Interviewer: The target is the flagellar FliJ protein from Pandoraea: MKSWADARRMGRGALQMKQLQERDLQDIAARDAKLSARYDALAAQRDAVAALIESSRLSHVEAELTELRGEMRAVALLRGQVRELEVRLTALDESREQLATDRELAEMEWRRWWRKETKYSRMAESMRRDARKRAERVEAGELEDRQSWKAWD

The starting nanobody, numbered sequentially along its chain, is: EVQVVESGGGLVQPGGSLRLSCAASGFTLSFSRYRIGWYRQAPGNQHERVAIIYHGGSTSYPDSVKGRFTISRDNAKNTGYLQMNSLKSEDTAVYYCATYVAAGPGEVEDYWGQGTQVTVSS

This is the structural model for those sequences.
């Protein structure tokens, strides 16, 4: 880091990177909200079908075997629908877990770039203050050369 | 030691296509756990992120490249790709691949390649 202008440029770069993580976090939140709404809709549908299975439990009369077979097929179809909905709900849970992992990483990146932005901002302010003090001494005829000692890492 | 190397850059006419590769090695965690980003920098400009693919496979693009660029990954080969179609002169830049992973509680590690030049010129 050779000047306060260089430090300011590095700070602006860190700010830009921090802002990219903020956009990613917004996108992740929007995607998660959509998955949550879809989950709730499918869960309600699964619960409604399950309730139909419970309400359609039958008393049996042997003289009506054809009718019983038809009712058994209808219940089996409803149970198949419940299983299909449960598979889809599990897939949505998995997608939401992946988004949670992505959010955590984006939050970690945001904090890292926030720290860098703060570091370079403080460095730029310190260097600018030192440059101003040096210019005041030069105006008074006191300071000849300190700029050769600007070093970074 | 983790290494990231870009390849596939070159000179192309406007409207042409290029496929950039990002070969990664030396990772201690499964490559699938890494977030992969593609960035570009033209002379005198700051870095612009042109694509990102998250651990879960979600992707994002800025409006300047959306519909023209596609990021993908082949985790078995530890490689990320950037397919660039319908290239324009304003796409001329050095393209960098960056990978990111959580290294521990509250810590992230990122690894950047050296870049590959893409030049779009008639």
């Amino acid at each position: 880091m050779k000047s306060w202008a260089d430090a300011r440029r590095m700070g602006r770069g860190a700010l830009q990177m921090k802002q990219l993580q903020e956009r990613d976090l917004q996108d992740i939140a929007a995607r998660d909200a959509k998955l949550s709404a879809r989950y709730d809709a499918l869960a309600a549908q699964r619960d409604a079908v399950a309730a139909l299975i419970e309400s359609s439990r039958l008393s049996h009369v042997e003289a009506e075997l054809t009718e019983l077979r038809g009712e058994m097929r209808a219940v089996a179809l409803l149970r198949g629908q419940v299983r299909e909905l449960e598979v889809r709900l599990t897939a949505l849970d998995e997608s939401r877990e992946q988004l949670a992992t992505d959010r955590e990483l984006a939050e970690m990146e945001w904090r890292r770039w926030w720290r860098k932005e703060t570091k370079y901002s403080r460095m730029a302010e310190s260097m600018r203050r030192d440059a101003r003090k040096r210019a005041e001494r030069v105006e008074a005829g006191e300071l000849e050369d300190r700029q050769s000692w600007k070093a970074w890492d | 030691e983790v290494q990231v190397v870009e390849s596939g850059g070159g000179l192309v006419q406007p409207g042409g296509s290029l496929r950039l590769s990002c070969a990664a090695s030396g990772f201690t965690l499964s490559f699938s756990r890494y977030r992969i980003g593609w960035y570009r920098q033209a002379p005198g400009n700051q870095h612009e992120r042109v694509a990102i693919i998250y651990h879960g496979g979600s992707t994002s693009y800025p409006d300047s490249v959306k519909g023209r660029f596609t990021i993908s990954r082949d985790n078995a080969k530890n490689t990320g790709y950037l397919q660039m179609n319908s290239l324009k002169s304003e796409d001329t830049a050095v393209y960098y691949c960056a990978t990111y992973v959580a290294a521990g509680p509250g810590e992230v590690e990122d690894y950047w390649g050296q870049g590959t030049q893409v030049t779009v010129s008639s």

Designer: All structures and outcomes here are computed predictions, not measurements.

Interviewer: The first trial is Gly56→Lys in the binder's CDR2. What happens?

Designer: Gly56 only grazes target Gln98 and Asp102. The variant scores far below the start, which remains the baseline. It has no reliable pose, so contacts cannot explain the drop.

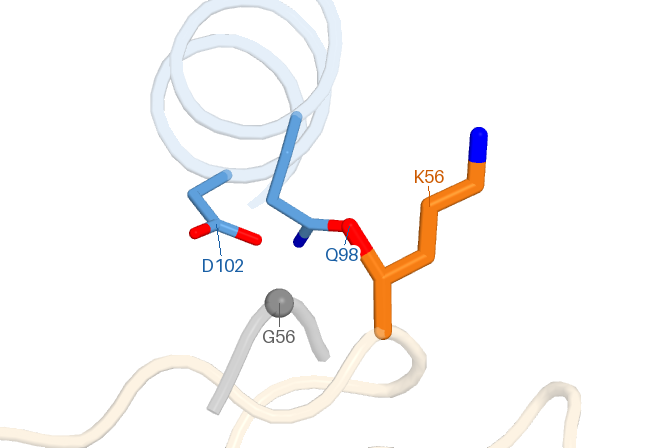
Gly56→Lys, with the old residue gray, the new one orange, and target Gln98 and Asp102 blue. In every panel, a dashed line is a polar contact in that particular model; the text counts only contacts that most of the models share.

Interviewer: What about Gly56→Ser, with Ala102→Gly and Val108→Ile in CDR3?

Designer: Binder Ala102 rests on target Met108, and binder Val108 on target Leu105, Met108 and Glu109. The trio scores above the baseline and replaces it. Ser56 packs against target Gln98 and hydrogen-bonds to Asp102 through both backbone and side chain. Ile108 keeps valine's partners, while Gly102 makes little contact. The serine's bonds may drive the gain, but this trial cannot separate the edits.

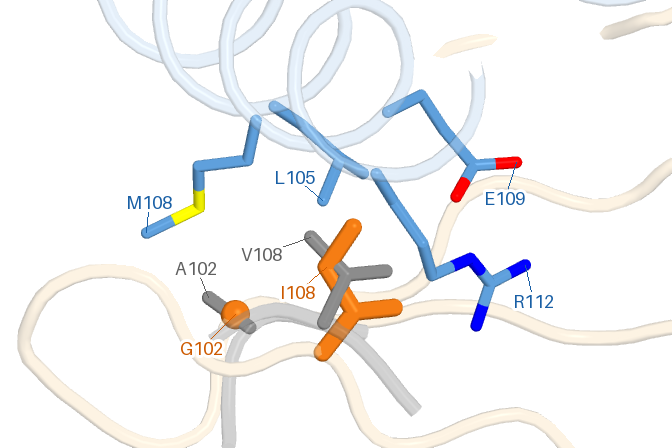
Val108→Ile and Ala102→Gly beside target Leu105, Met108, Glu109 and Arg112.

Interviewer: And Arg35→His in CDR1, with Ser56→Gln and Ser58→Asp in CDR2?

Designer: Arg35 hydrogen-bonds to target Gln21, lies against Leu105 and forms a salt bridge with Glu109. Ser56 and Ser58 bond to target Asp102 and Arg31, respectively. This set scores far below the baseline, with no dependable placement. Disturbing several polar contacts together may be too costly.

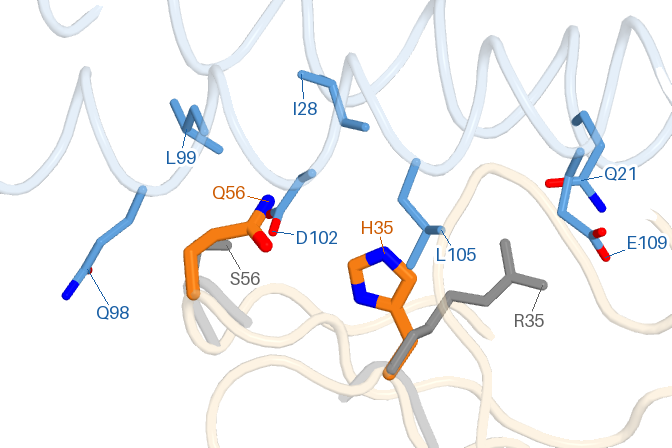
Arg35→His and Ser56→Gln, overlaid on the earlier pose, near target Gln21, Asp102 and Glu109.

Interviewer: How do Arg33→Tyr, Ser56→Asn and Val101→Leu fare, one in each CDR?

Designer: Arg33 has no steady partner and Val101 just brushes target Leu105, whereas Ser56 holds target Asp102. The result scores far below the baseline. Its pose is uncertain, and no single edit can be blamed.

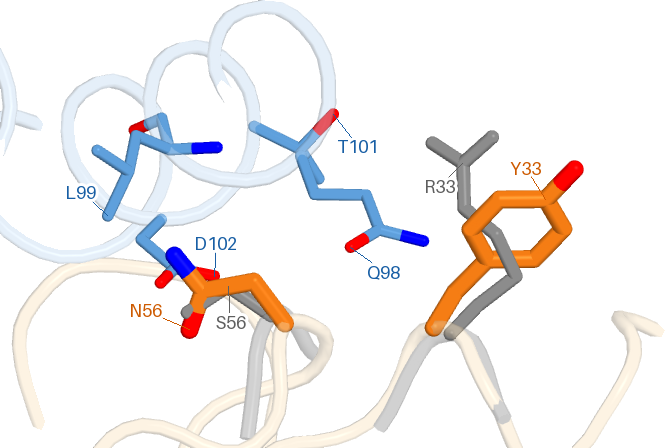
Arg33→Tyr and Ser56→Asn, overlaid on the earlier pose, near target Gln98, Thr101 and Asp102.

Interviewer: What does Arg35→Leu do alone?

Designer: It removes arginine's links to target Gln21 and Glu109. The variant scores above the baseline and is carried forward. Leu35 still meets target Leu105, a natural hydrophobic pairing, and the binder shifts. In its framework, the Gly44 backbone bonds to target Arg9 and Gln46 settles against target Met10 and Trp113, while Tyr39 leaves target Met17. The gain may owe as much to this repositioning as to leucine itself.

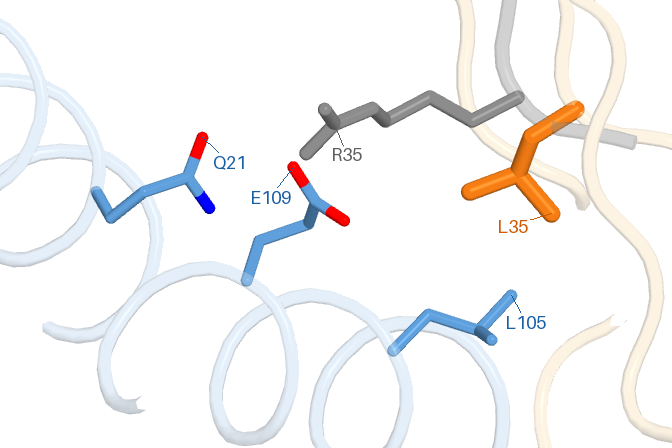
Arg35→Leu with target Gln21, Leu105 and Glu109.

Interviewer: And Tyr100→Leu in CDR3?

Designer: Tyr100 leans on target Glu109. With leucine, the design scores far below the baseline. The pose moves again, leaving Leu100 in faint contact with target Arg88, and contacts with target Trp113, Met17 and Arg23 are lost. The ring may be steadying this particular arrangement.

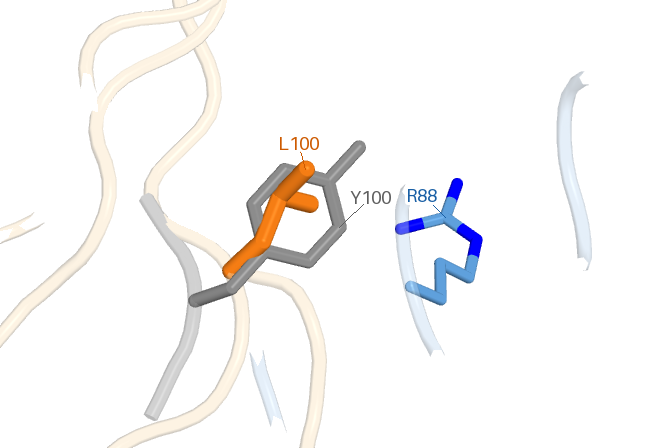
Tyr100→Leu near target Arg88, with the old binder overlaid on the new pose.

Interviewer: Suppose CDR2 takes Tyr54→Val, Ser58→Thr and Tyr61→Met.

Designer: Tyr54 hydrogen-bonds to target Asp24 and packs against both Asp24 and Asp102. Ser58 bonds to target Arg31, and the Tyr61 backbone to target Arg23. Together the edits score far below the baseline, and no trustworthy pose emerges. Valine lacks Tyr54's reach and hydroxyl, which is one possible cause.

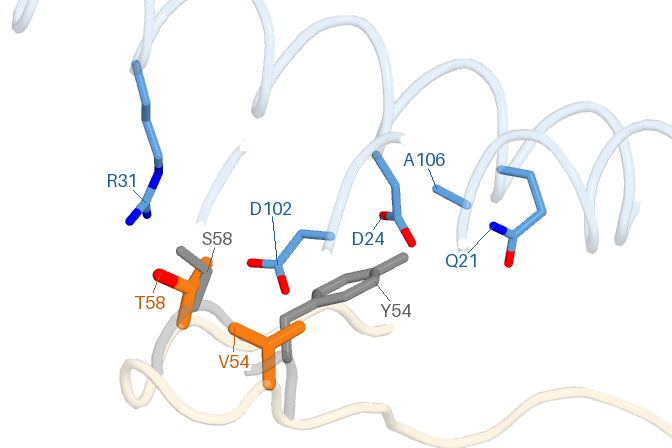
Tyr54→Val and Ser58→Thr, overlaid on the earlier pose, near target Asp24, Arg31 and Asp102.

Interviewer: What about Tyr54→Asn by itself?

Designer: That replaces the ring touching both target aspartates. It too scores far below the baseline, without a settled pose. Asparagine can hydrogen-bond, so polarity alone seems insufficient; tyrosine's length and flat surface probably matter.

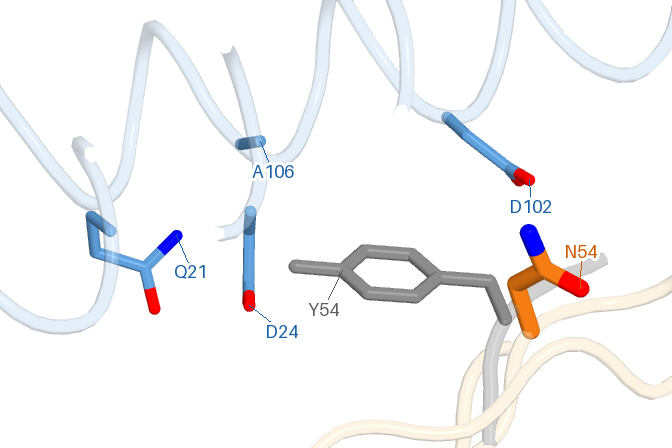
Tyr54→Asn, overlaid on the earlier pose, near target Asp24 and Asp102.

Interviewer: And Ser56→Tyr?

Designer: Ser56 touches target Gln98 and bonds to Asp102. Tyrosine scores about level with the baseline, so serine stays. Tyr56 gives up those bonds and lies against target Leu99, while binder Tyr39 gains a hydrogen bond to target Glu109. The new contacts may roughly offset the losses.

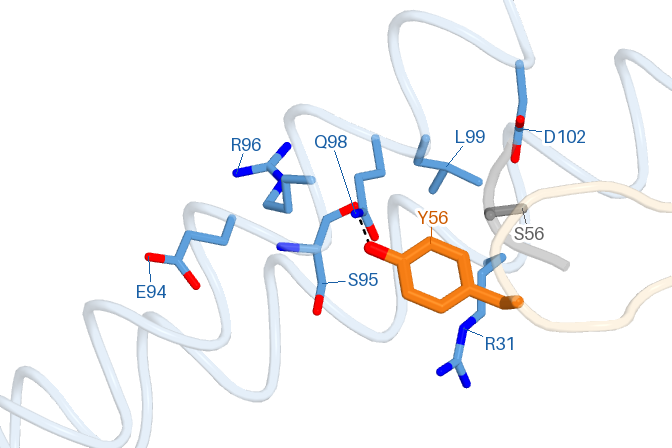
Ser56→Tyr among target Gln98, Leu99 and Asp102.

Interviewer: What comes of Leu35→Arg, Tyr100→Leu and Gly102→Ala together?

Designer: Beforehand, Leu35 sits on target Leu105, which Gly102 scarcely reaches, and Tyr100 meets target Glu109. The combination scores above the baseline and takes its place. Arg35 regains target Gln21 and Glu109, Ala102 regains target Met108, and Ile108 now reaches target Arg112. Leu100 makes only glancing contacts. The same leucine was very costly alone, so its effect apparently depends on its neighbours; perhaps the restored salt bridge makes the ring dispensable.

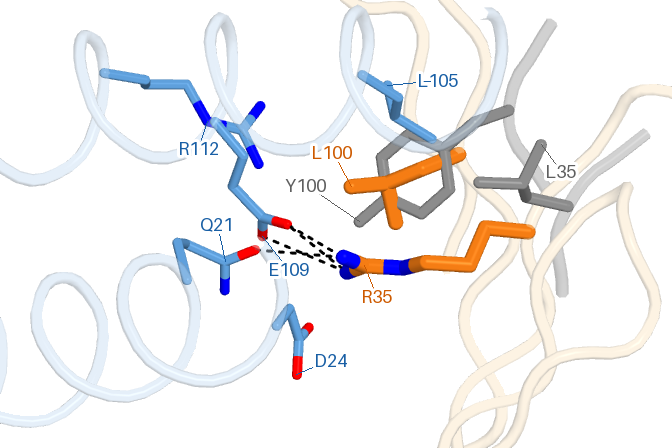
Leu35→Arg and Tyr100→Leu with target Gln21, Leu105, Glu109 and Arg112.

Interviewer: How about Tyr54→Lys, Ser58→Ala and Ala102→Ile?

Designer: Tyr54 spans the target aspartates, Ser58 bonds to target Arg31, and Ala102 touches target Met108. This variant scores far below the baseline and cannot be placed reliably. Lysine might seem suited to aspartates, but losing the ring again plausibly hurts, although the other edits cloud that reading.

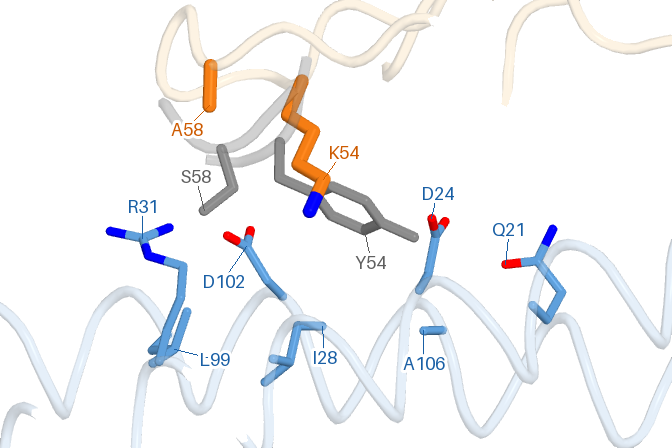
Tyr54→Lys and Ser58→Ala near target Asp24, Arg31 and Asp102.

Interviewer: What if the only edit is Ser56→Gly?

Designer: Serine's side chain contacts target Gln98 and Asp102. Without it, the design scores below the baseline. Gly56 makes backbone hydrogen bonds to target Arg31 and Asp102, but the packing and side-chain bond disappear. This isolates a benefit of serine, probably its hydroxyl pairing with the carboxylate.

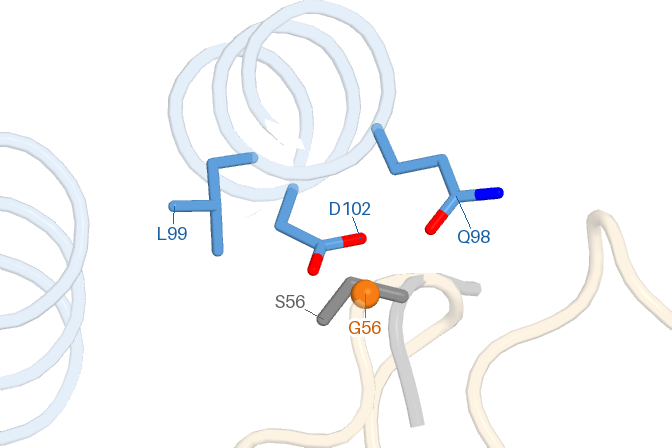
Ser56→Gly beside target Gln98, Leu99 and Asp102.

Interviewer: And Ser56→Met?

Designer: The same hydroxyl bond to target Asp102 is at stake. Methionine scores below the baseline. It keeps the backbone bond and spreads across target Ser95, Gln98, Leu99 and Asp102, but that broader packing apparently fails to repay the loss.

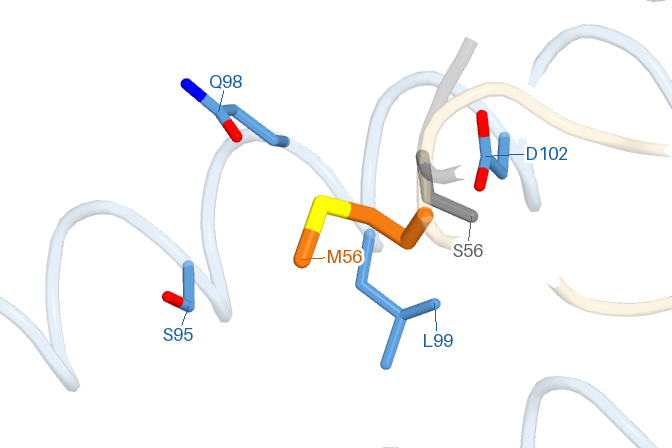
Ser56→Met with target Ser95, Gln98, Leu99 and Asp102.

Interviewer: What about Ser56→Arg and Ser60→Arg in CDR2, plus Glu107→Arg in CDR3?

Designer: Ser56 holds target Asp102, while Ser60 and Glu107 merely skim target Asp24 and Met108, respectively. The three arginines score far below the baseline. Arg60 forms a salt bridge with target Asp102 but comes close to target Arg31, and Arg56 retains only target Gln98. Binder Arg35 and Tyr54 lose their hydrogen bonds to target Gln21 and Asp24. Charge repulsion and lost bonds could both contribute.

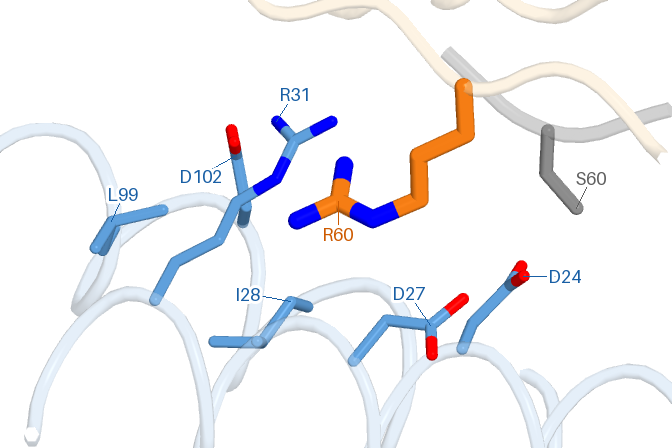
Ser60→Arg near target Asp24, Ile28, Arg31 and Asp102.

Interviewer: And His55→Lys in CDR2, with Ala102→Ile and Ile108→Trp?

Designer: His55 rests on target Gln98 and Thr101, its backbone bonding to Asp102. Ala102 meets target Met108, and Ile108 covers target Leu105, Met108, Glu109 and Arg112. The variant scores far below the baseline. Lys55 keeps only target Thr101, Trp108 keeps only target Met108, and Ile102 moves to target Glu104 and Leu105. The bulkier residues may fit this helical surface poorly, though none is tested alone.

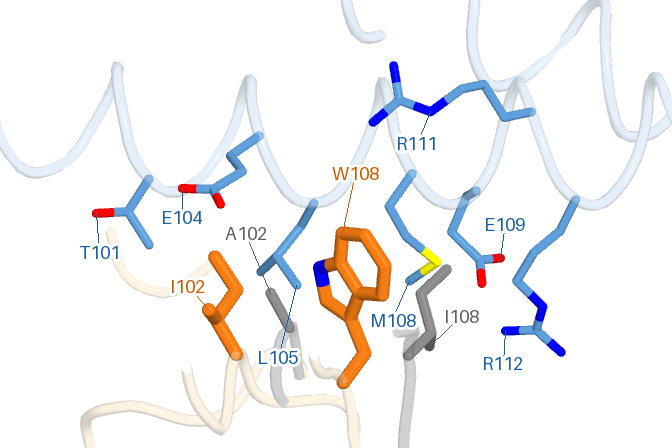
Ile108→Trp and Ala102→Ile beside target Glu104, Leu105, Met108 and Arg112.

Interviewer: Which design ranks highest overall?

Designer: The one carrying Gly56→Ser, Tyr100→Leu and Val108→Ile. It scores far above the start, with a confidently predicted interface: EVQVVESGGGLVQPGGSLRLSCAASGFTLSFSRYRIGWYRQAPGNQHERVAIIYHSGSTSYPDSVKGRFTISRDNAKNTGYLQMNSLKSEDTAVYYCATLVAAGPGEIEDYWGQGTQVTVSS

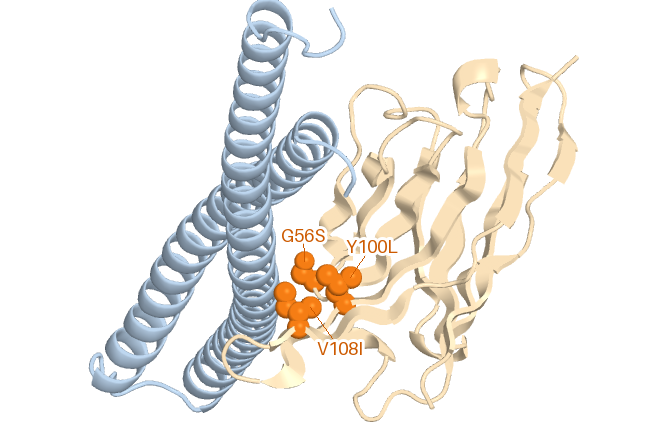
The final complex, with the target pale blue, the binder pale orange, and side chains differing from the start as orange spheres.

Interviewer: So what does this target want from a binder?

Designer: In CDR2, the predictions favor a tyrosine at 54 spanning target Asp24 and Asp102, and a small hydroxyl, Ser56, bonding to that same Asp102. Alongside them, the best design keeps His55 against target Gln98 and Thr101, and Ser58 bonded to target Arg31.

In CDR3, they favor modest hydrophobic side chains, Ala102 and Ile108, around target Leu105 and Met108. Complementary charges flank the packing: binder Arg35, Arg49 and Asp110 pair with target Glu109, Asp24 and Arg112, respectively.

They disfavor replacing Tyr54, putting lysine, methionine or glycine at 56, and the combinations that add several arginines or enlarge the CDR3 contacts. Binder positions 35, 100 and 102 are best judged together, since Leu100 fares well beside Arg35 and Ala102 but poorly beside Leu35 and Gly102.